Engineer: The target is the N-terminal domain of a Crinkler effector protein from Gonapodya prolifera, and the binder is a nanobody. The site poses a mixed problem: greasy and aromatic side chains sit right beside acidic ones, so a binder loop has to bury oil without stranding charge. These are the two chains.

Target: MAASTITLACLLLGENVPFEASIDPSSSVNTLKKVIKAELTPKLSEIAANDLKLWKVDVPYAARASITEDTLKEEGVMEPLKKISFYFPDQGSEEHIRVVVRRPQEEAS
Starting nanobody: QVQLQESGGGLVQPGGSLRLSCAASGTDVSKNTMGWYRQAPGKERELVASILPFLGPFYAESVEGRFTISRDNVKNTLYLQMNSLKPEDTAMYYCRDEKYESWGQGTQVTVSS

In silico complex, binder last:
Amino acid sequence: MAASTITLACLLLGENVPFEASIDPSSSVNTLKKVIKAELTPKLSEIAANDLKLWKVDVPYAARASITEDTLKEEGVMEPLKKISFYFPDQGSEEHIRVVVRRPQEEAS
Amino acid sequence: QVQLQESGGGLVQPGGSLRLSCAASGTDVSKNTMGWYRQAPGKERELVASILPFLGPFYAESVEGRFTISRDNVKNTLYLQMNSLKPEDTAMYYCRDEKYESWGQGTQVTVSS
């Protein structure tokens, strides 16, 4: 077990099943985007990692349906150059969604 | 190419137990998020349980405390232990590899008195 990693439950916006991302907490949010893209390949194979937008959240798994575009606030957006440890100083709850991921904006219909 | 084959379904009385298996090839069940889904006649397919490489497992509220998802990494096989079964658990059960979005063919579970 690597003592220098944090494992975060993540949810792709619009999806119902979480995934996880493990990362060195001294890494940047940009590096986290690369980890997330790799975890979701091939689903996201045509999307550049830096085009993903990430939000810090703290939502119990059972409440994940409440996570929608309208509930994600600009203040929660994770800034690309910040360290993961800035947002997540420790492992925190393993039963909560901690990061929401949005694909680049698609054509609205 | 990912192939998933479910087995272990059957007819059982209320209060009974079943263990479902999902044999996988072309994917590694220890490295991907895996899930069990179910679909009752006339209803949408719904997520029952998920297991992540380190986190989880996670369960639908309707099955929490009664169902247990697990895996055997040596056999590359996903399991769903279903205890205290109720008639409303009657459905076709499917395993899914969430990374590759691949489905198995399903195994029928029928809970009837």
């Amino acid at each position: 077990m690597a003592a220098s990693t944090i494992t975060l439950a993540c949810l792709l916006l619009g999806e119902n099943v979480p995934f996880e991302a493990s990362i060195d907490p001294s890494s940047s949010v940009n590096t986290l985007k690369k980890v997330i893209k790799a975890e979701l390949t091939p689903k996201l194979s045509e999307i550049a990692a830096n085009d993903l937008k990430l939000w810090k959240v703290d939502v119990p798994y059972a409440a994940r349906a409440s996570i929608t575009e309208d509930t994600l606030k600009e203040e929660g957006v994770m800034e690309p150059l910040k360290k993961i440890s800035f947002y997540f100083p420790d492992q925190g709850s393993e039963e909560h969604i901690r990061v929401v991921v949005r694909r680049p904006q698609e054509e609205a219909s | 190419q990912v192939q998933l084959q479910e087995s272990g379904g059957g007819l059982v009385q209320p209060g009974g137990s079943l263990r479902l298996s999902c044999a996988a090839s072309g994917t590694d069940v220890s490295k991907n998020t895996m899930g069990w889904y179910r679909q009752a006649p006339g209803k949408e397919r719904e997520l029952v349980a998920s297991i992540l490489p380190f986190l989880g497992p996670f369960y639908a509220e309707s099955v929490e405390g009664r169902f247990t998802i697990s895996r055997d990494n040596v056999k590359n096989t996903l399991y769903l232990q279903m205890n205290s079964l109720k008639p409303e658990d009657t459905a076709m059960y499917y395993c899914r590899d969430e990374k590759y979005e691949s489905w198995g063919q399903g195994t029928q579970v029928t809970v009837s008195s």

Analyst: Structures and outcomes alike are computed from modelled complexes, not measured, so whether any of these designs really binds is unknown. Numbering runs sequentially along each chain, not by an antibody scheme. In the starting model, CDR2 does most of the work. Binder Leu52, Pro53, Phe54, Leu55 and Phe58 lie over target Thr7, Leu8, Ala9, Pro18, Phe19, Glu20 and Tyr61. Framework Leu47 touches target Val17, and CDR3 reaches target Thr41, Pro42 and Lys43, with a salt bridge from binder Glu101 to Lys43.

Engineer: Start with L52R. Leu52, in CDR2, rests against target Pro18, Phe19 and Glu20. Does a positive charge help beside that glutamate?

Analyst: Predicted binding is much weaker, so the starting design remains the running best. The model no longer settles on a trustworthy placement, which leaves no new contacts to read. A likely reason is that arginine's charge is costly against Pro18 and Phe19, whatever Glu20 offers.

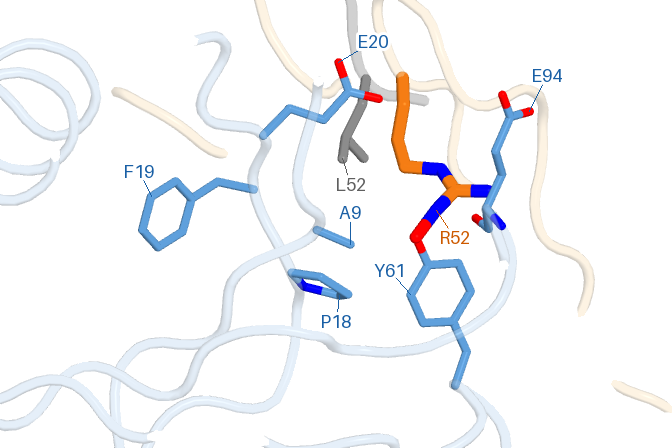
L52R, with the old side chain in gray, the new one in orange and target residues, including Pro18, Phe19 and Glu20, in blue. Each close-up shows one of several predicted models, with close polar atoms joined by dashes; the discussion ignores those that don't recur across predictions.

Engineer: And L52K, at the same spot, with a slimmer positive chain?

Analyst: It also falls far behind in the prediction, again without a reliable placement. Lysine shares arginine's charge, so the same inference fits: this position seems to value greasiness over attraction to Glu20. Leu52 stays.

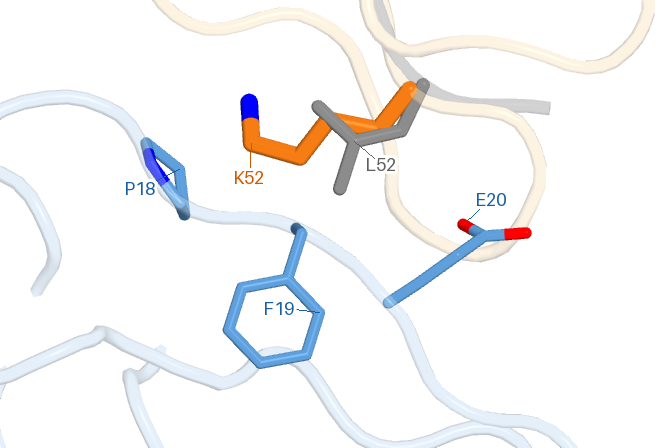
L52K laid onto the earlier pose, near target Pro18, Phe19 and Glu20.

Engineer: The next design is S50M + L55K, both in CDR2. Ser50 only grazes target Val17. Leu55 touches Thr7, Leu8, Ala9, Glu20 and Glu94, and its backbone hydrogen-bonds to Glu20. Could lysine exploit the two acids?

Analyst: The pair is predicted to be strongly deleterious, and the interface can't be modelled with confidence. Lysine may give up greasy contact with Leu8 and Ala9, but the substitutions came together, so neither can be blamed alone.

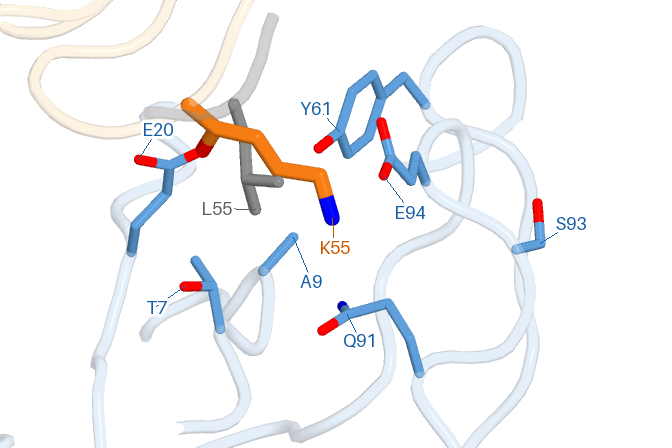
L55K, near target Thr7, Ala9, Glu20, Tyr61 and Glu94.

Engineer: Now L52V + P53Y. Leu52 has the contacts already described, and its CDR2 neighbour Pro53 touches target Glu20. This shortens one side chain and enlarges the other.

Analyst: A large predicted loss, with no dependable pose. Valine is smaller than leucine and may fill the space near Phe19 less well, while tyrosine adds bulk next door. The design doesn't separate the two effects.

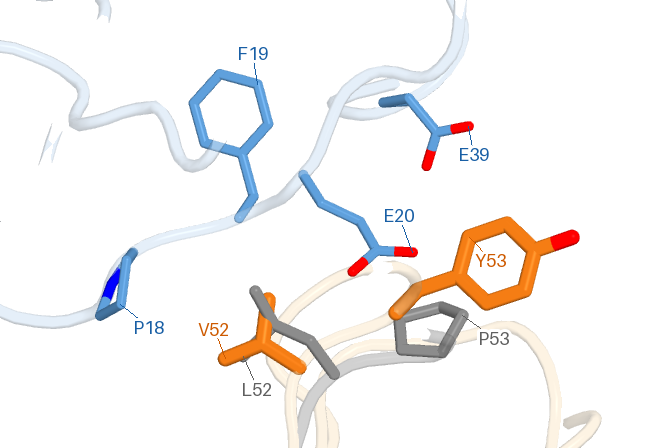
L52V + P53Y laid onto the earlier pose, near target Pro18, Phe19, Glu20 and Glu39.

Engineer: Take Pro53 by itself, then: P53G removes the side chain that touches Glu20.

Analyst: Predicted binding is reduced, plainly though not as drastically as in the designs so far. The placement becomes uncertain. Glycine is more flexible than proline and has no side chain to offer, so either loss could contribute. Pro53 is kept.

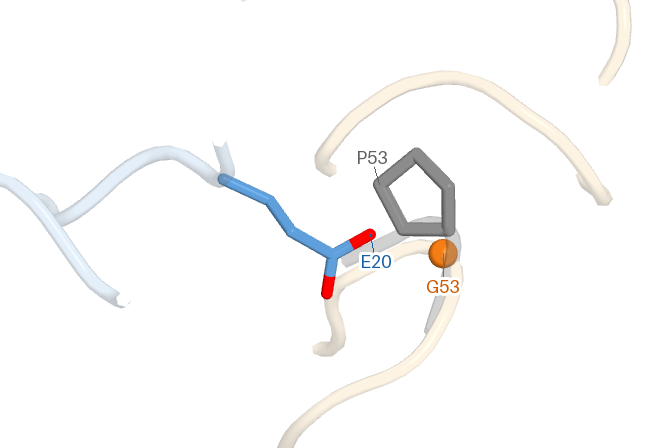
P53G, beside target Glu20.

Engineer: What about L55A? It trims Leu55, with its contacts to Thr7, Leu8, Ala9, Glu20 and Glu94, down to a methyl group.

Analyst: It comes out far behind in the prediction, and the model can't place the interface reliably. Here the substitution stands alone, so the loss belongs to it. Alanine is still greasy but much smaller, which suggests that leucine's size matters.

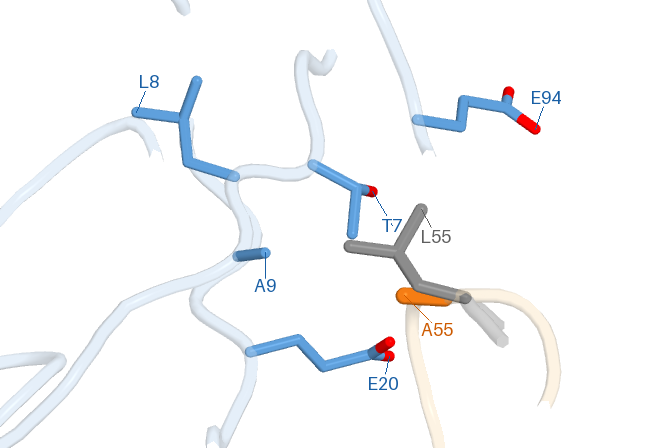
L55A laid onto the earlier pose, near target Thr7, Leu8, Ala9, Glu20 and Glu94.

Engineer: Back to position 52 with L52M, which swaps leucine for a longer, unbranched greasy chain over Pro18, Phe19 and Glu20.

Analyst: Predicted binding is improved, and L52M is carried forward into the running best. Met52 keeps all three contacts and adds target Tyr61. Elsewhere, binder Phe58 now also reaches Val17 and Arg64, and the Lys99 side chain hydrogen-bonds to the backbone of Thr41. Methionine's extra reach, without any charge, probably helps.

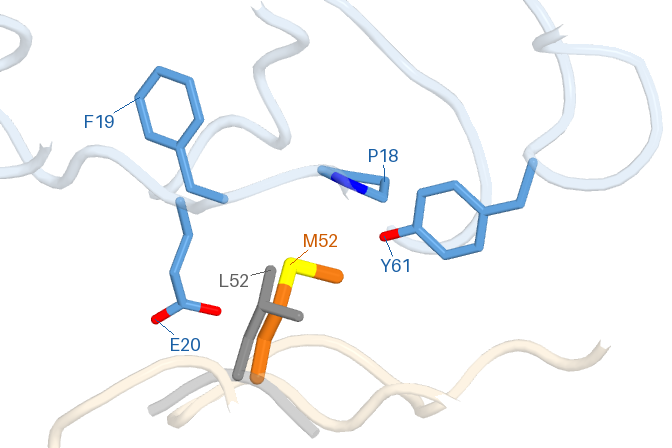
L52M, near target Pro18, Phe19, Glu20 and Tyr61.

Engineer: With Met52 in place, consider F54N. Phe54, in CDR2, touches Glu20 and hydrogen-bonds to it through its backbone. This trades an aromatic ring for a small polar group.

Analyst: It comes out ahead in the prediction and joins the running best. Asn54 keeps the contact and the backbone hydrogen bond, and adds another hydrogen bond to Glu20. A polar side chain plausibly suits a charged neighbour better than a ring does.

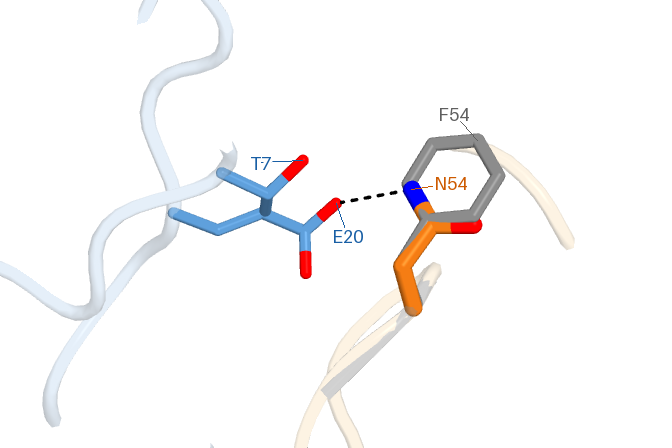
F54N, near target Thr7 and Glu20.

Engineer: Next is P53S + F58Y. Pro53 touches Glu20; Phe58, at the far end of CDR2, touches Val17, Pro18, Tyr61 and Arg64. Each substitution brings in a hydroxyl.

Analyst: Predicted binding is much weaker, and no firm placement emerges. The added polarity may not suit the greasy part of this surface, but that is a guess about the pair, not a verdict on either substitution. Pro53 and Phe58 remain.

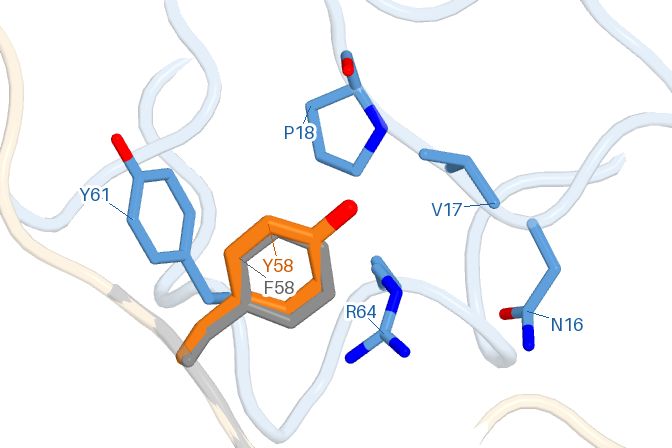
F58Y, near target Asn16, Val17, Pro18, Tyr61 and Arg64.

Engineer: Then T33S + M52G. Thr33, in CDR1, lightly brushes Val17, Pro18 and Phe19, while Met52 covers Pro18, Phe19, Glu20 and Tyr61.

Analyst: This is predicted to be severely deleterious, with the pose left unresolved. Glycine has no side chain to cover those four residues, which is the likelier problem, since serine is close to threonine in size and polarity. Still, the two were changed together.

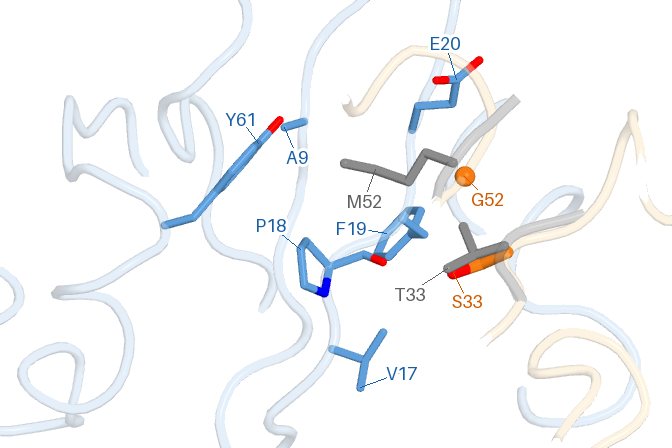
T33S + M52G laid onto the earlier pose, near target Val17, Pro18, Phe19, Glu20 and Tyr61.

Engineer: How does T33R do, alone at that CDR1 position? It puts a long positive chain where threonine only grazed the target.

Analyst: There is a large predicted loss. This time the contacts are readable: Arg33 does touch Phe19, but it sits near target Lys43, and the side-chain hydrogen bond from binder Lys99 to the backbone of Ala38 disappears. Repulsion between like charges is a reasonable explanation. Thr33 stays.

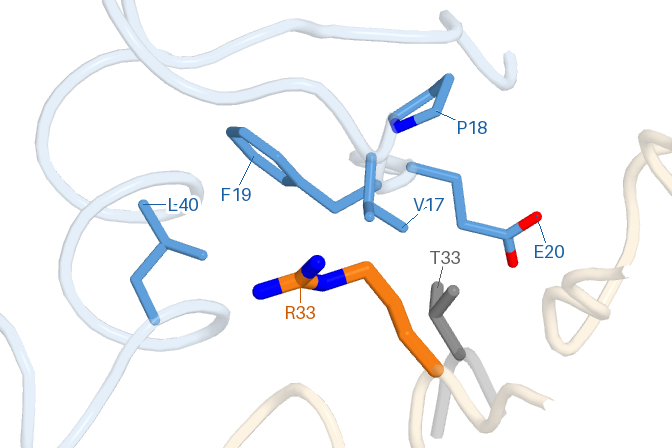
T33R, near target Val17, Pro18, Phe19, Glu20 and Leu40.

Engineer: Now G56D, in CDR2. Gly56 comes only lightly against Tyr61 and Glu94, so there might be room for a side chain.

Analyst: Predicted binding is reduced, and the nanobody is modelled in a different pose, where Asp56 touches Thr71 and forms a backbone-to-backbone hydrogen bond with it. An acid would be poorly matched to Glu94 in the original pose, which may be part of why that pose is abandoned. The running best keeps Gly56.

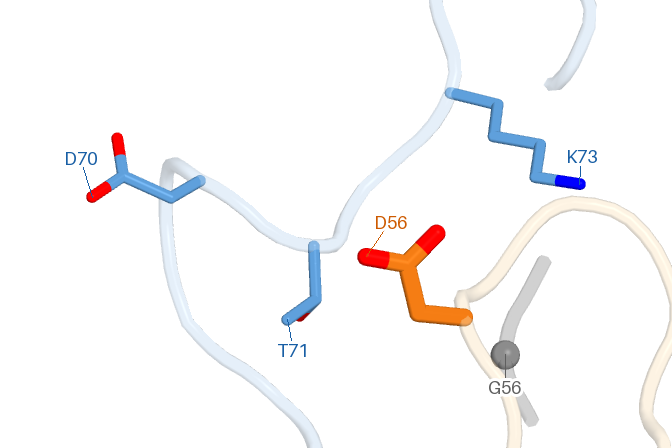
G56D, with the old binder laid onto the new pose, near target Asp70, Thr71 and Lys73.

Engineer: Asparagine served at 54, so try L55N next door. Leu55 now touches Thr7, Ala9, Glu20 and Glu94, and keeps its backbone hydrogen bond to Glu20.

Analyst: Here asparagine is predicted to be strongly deleterious, and the model loses confidence in the placement. Asparagine is polar where leucine is greasy, so the contact with Ala9 probably suffers. Neighbouring positions can evidently want opposite chemistry.

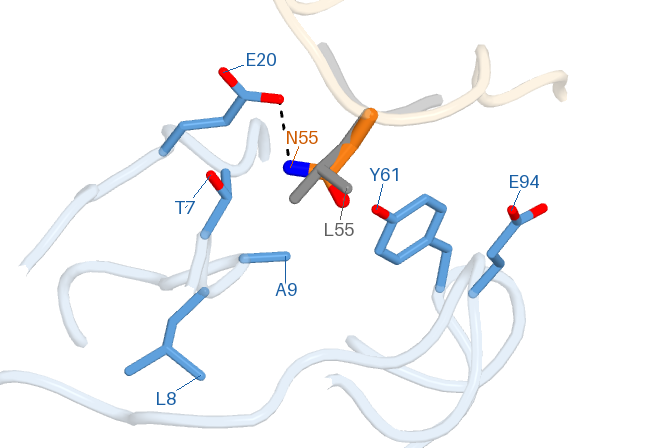
L55N, near target Thr7, Leu8, Ala9, Glu20, Tyr61 and Glu94.

Engineer: The next design is T33P + P53V. Thr33 grazes Val17, Pro18 and Phe19; Pro53 touches Glu20. One substitution introduces a rigid proline and the other removes one.

Analyst: It falls far behind the running best in the prediction, without a credible pose. Both changes alter how freely the backbone can move, so a disturbed loop shape is possible, but the design can't say which one matters.

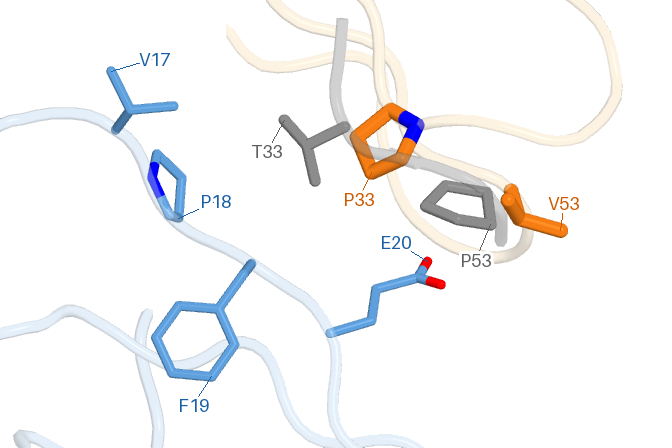
T33P + P53V, near target Val17, Pro18, Phe19 and Glu20.

Engineer: If position 55 needs grease, does L55V suffice? It is smaller than leucine but stays hydrophobic.

Analyst: No: predicted binding is far weaker. The modelled pose shifts, so that Val55 meets target Ile67 and Thr71 instead. Leu47 loses Val17, Met52 loses Tyr61 and Phe58 loses Arg64. Valine's shorter reach may not hold the original arrangement, so Leu55 is retained.

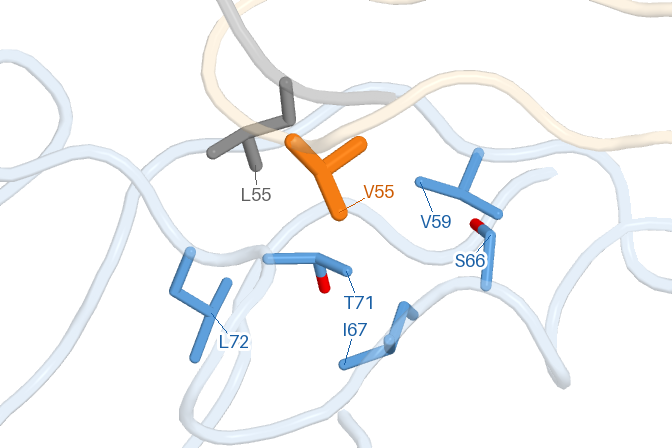
L55V, with the old binder laid onto the new pose, near target Val59, Ser66, Ile67, Thr71 and Leu72.

Engineer: What of N54F + L55A? It restores the phenylalanine that Asn54 replaced, giving up that residue's hydrogen bonds to Glu20, and trims Leu55, which touches Thr7, Ala9, Glu20 and Glu94.

Analyst: A large predicted loss, and no pose to trust. L55A was also strongly unfavorable by itself in the starting design, so lost leucine bulk probably contributes. How much N54F adds isn't isolated here.

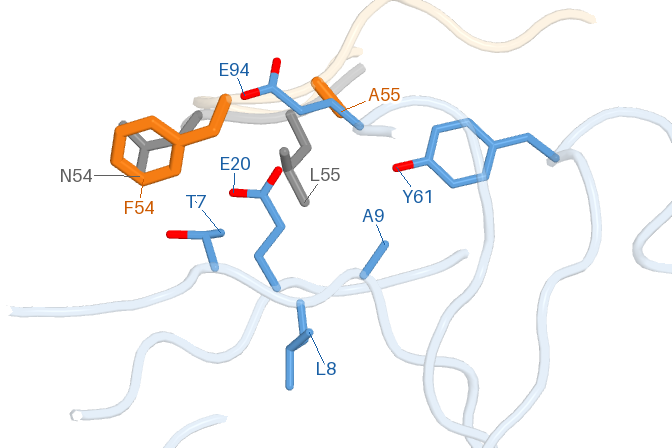
N54F + L55A, near target Thr7, Leu8, Ala9, Glu20, Tyr61 and Glu94.

Engineer: Then S50G + E101G. Ser50 in CDR2 just grazes Val17. Glu101 in CDR3 has its salt bridge with target Lys43, but also lies near the like-charged Glu15.

Analyst: Predicted binding is stronger, and both glycines enter the running best. Neither holds a steady contact. Leu47 gains Asn16, and the backbones of Leu55 and Tyr59 gain hydrogen bonds to Tyr61 and Arg64. Contacts from Leu55 to Glu94 and from Tyr100 to Pro42 are lost, as is the Lys99 hydrogen bond to Ala38. Relief from Glu15 may outweigh the lost salt bridge, but the pair can't be credited separately.

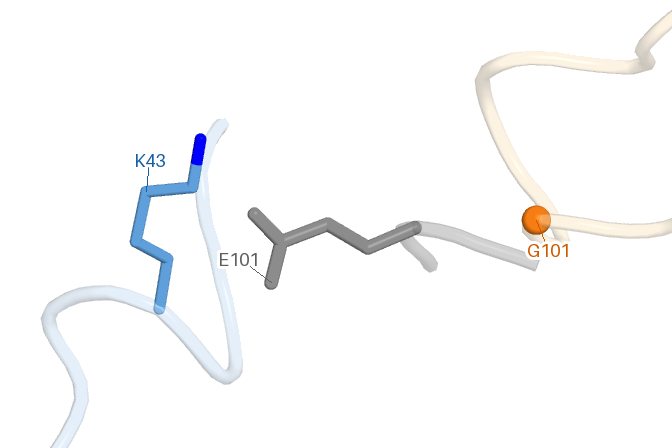
E101G, beside target Lys43.

Engineer: Return to 52 with M52I. Met52 covers Pro18, Phe19, Glu20 and Tyr61, and isoleucine is also greasy, but branched and shorter.

Analyst: It is predicted to be highly deleterious. Ile52 still touches Pro18, Glu20 and Tyr61 but misses Phe19, and the Leu55 backbone hydrogen bond to Glu20 is lost. Greasiness alone seems insufficient; the shape and reach of the chain appear to count. Met52 stays.

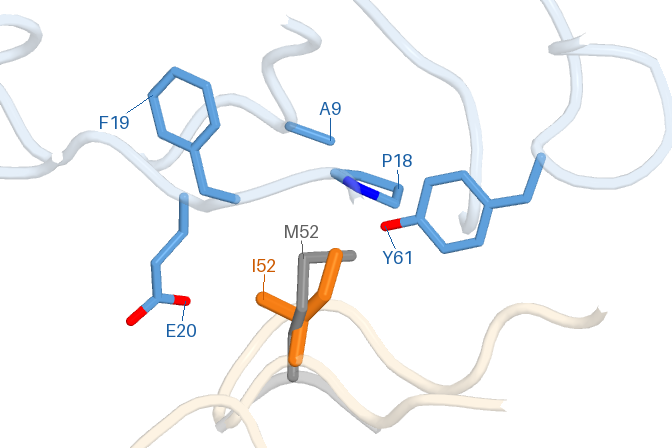
M52I, near target Ala9, Pro18, Phe19, Glu20 and Tyr61.

Engineer: And K31R, in CDR1? Lys31 has no steady target contact, and the substitution keeps its charge.

Analyst: Predicted binding is essentially unchanged, and Arg31 makes no steady contact either. A like-for-like charge away from the interface gives little reason for a difference. The running best keeps Lys31.

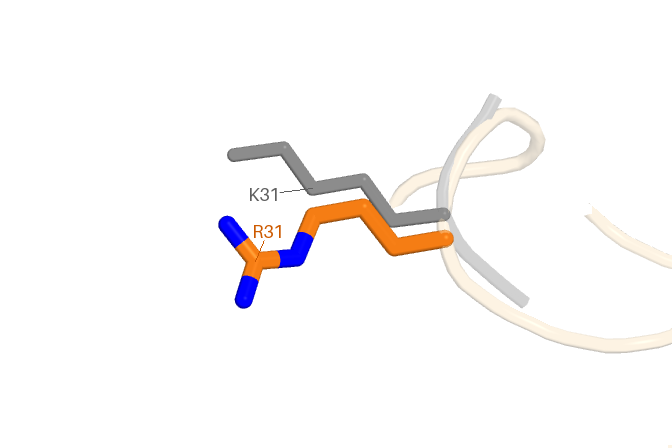
K31R, with no target residue close enough to be drawn.

Engineer: So which design stands at the end, and how does it compare with the start?

Analyst: The best is the one carrying S50G + L52M + F54N + E101G, with a large predicted gain over the start and a confidently modelled interface.

Final nanobody: QVQLQESGGGLVQPGGSLRLSCAASGTDVSKNTMGWYRQAPGKERELVAGIMPNLGPFYAESVEGRFTISRDNVKNTLYLQMNSLKPEDTAMYYCRDEKYGSWGQGTQVTVSS

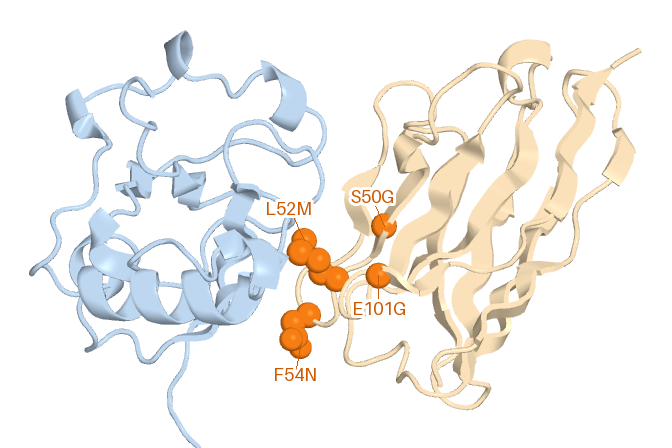
The whole final complex, with the target in pale blue, the binder in pale orange and the side chains that differ from the start as orange spheres.

Engineer: What does this target want from a binder?

Analyst: The predictions favor a CDR2-led interface, supported by framework Leu47 against Asn16 and Val17. Position 52 wants a long, uncharged, flexible greasy chain: methionine beats leucine, while arginine, lysine and isoleucine each fall far behind. Position 55 wants leucine, since alanine, asparagine and valine each fail badly alone. Position 54 favors asparagine, a small polar partner for Glu20.

Proline is the best choice seen at 53, though only glycine was tested there alone. Phe58 covers Val17, Pro18, Tyr61 and Arg64 and is worth keeping, but its one replacement came paired with another change. The predictions also advise against arginine at 33 and aspartate at 56. Glycines at 50 and 101 are favored as a pair, a reminder that a salt bridge isn't always worth preserving. The broad lesson is to match grease with grease, answer Glu20 with a polar group at 54, and not expect a positive charge at 52 to pay for itself.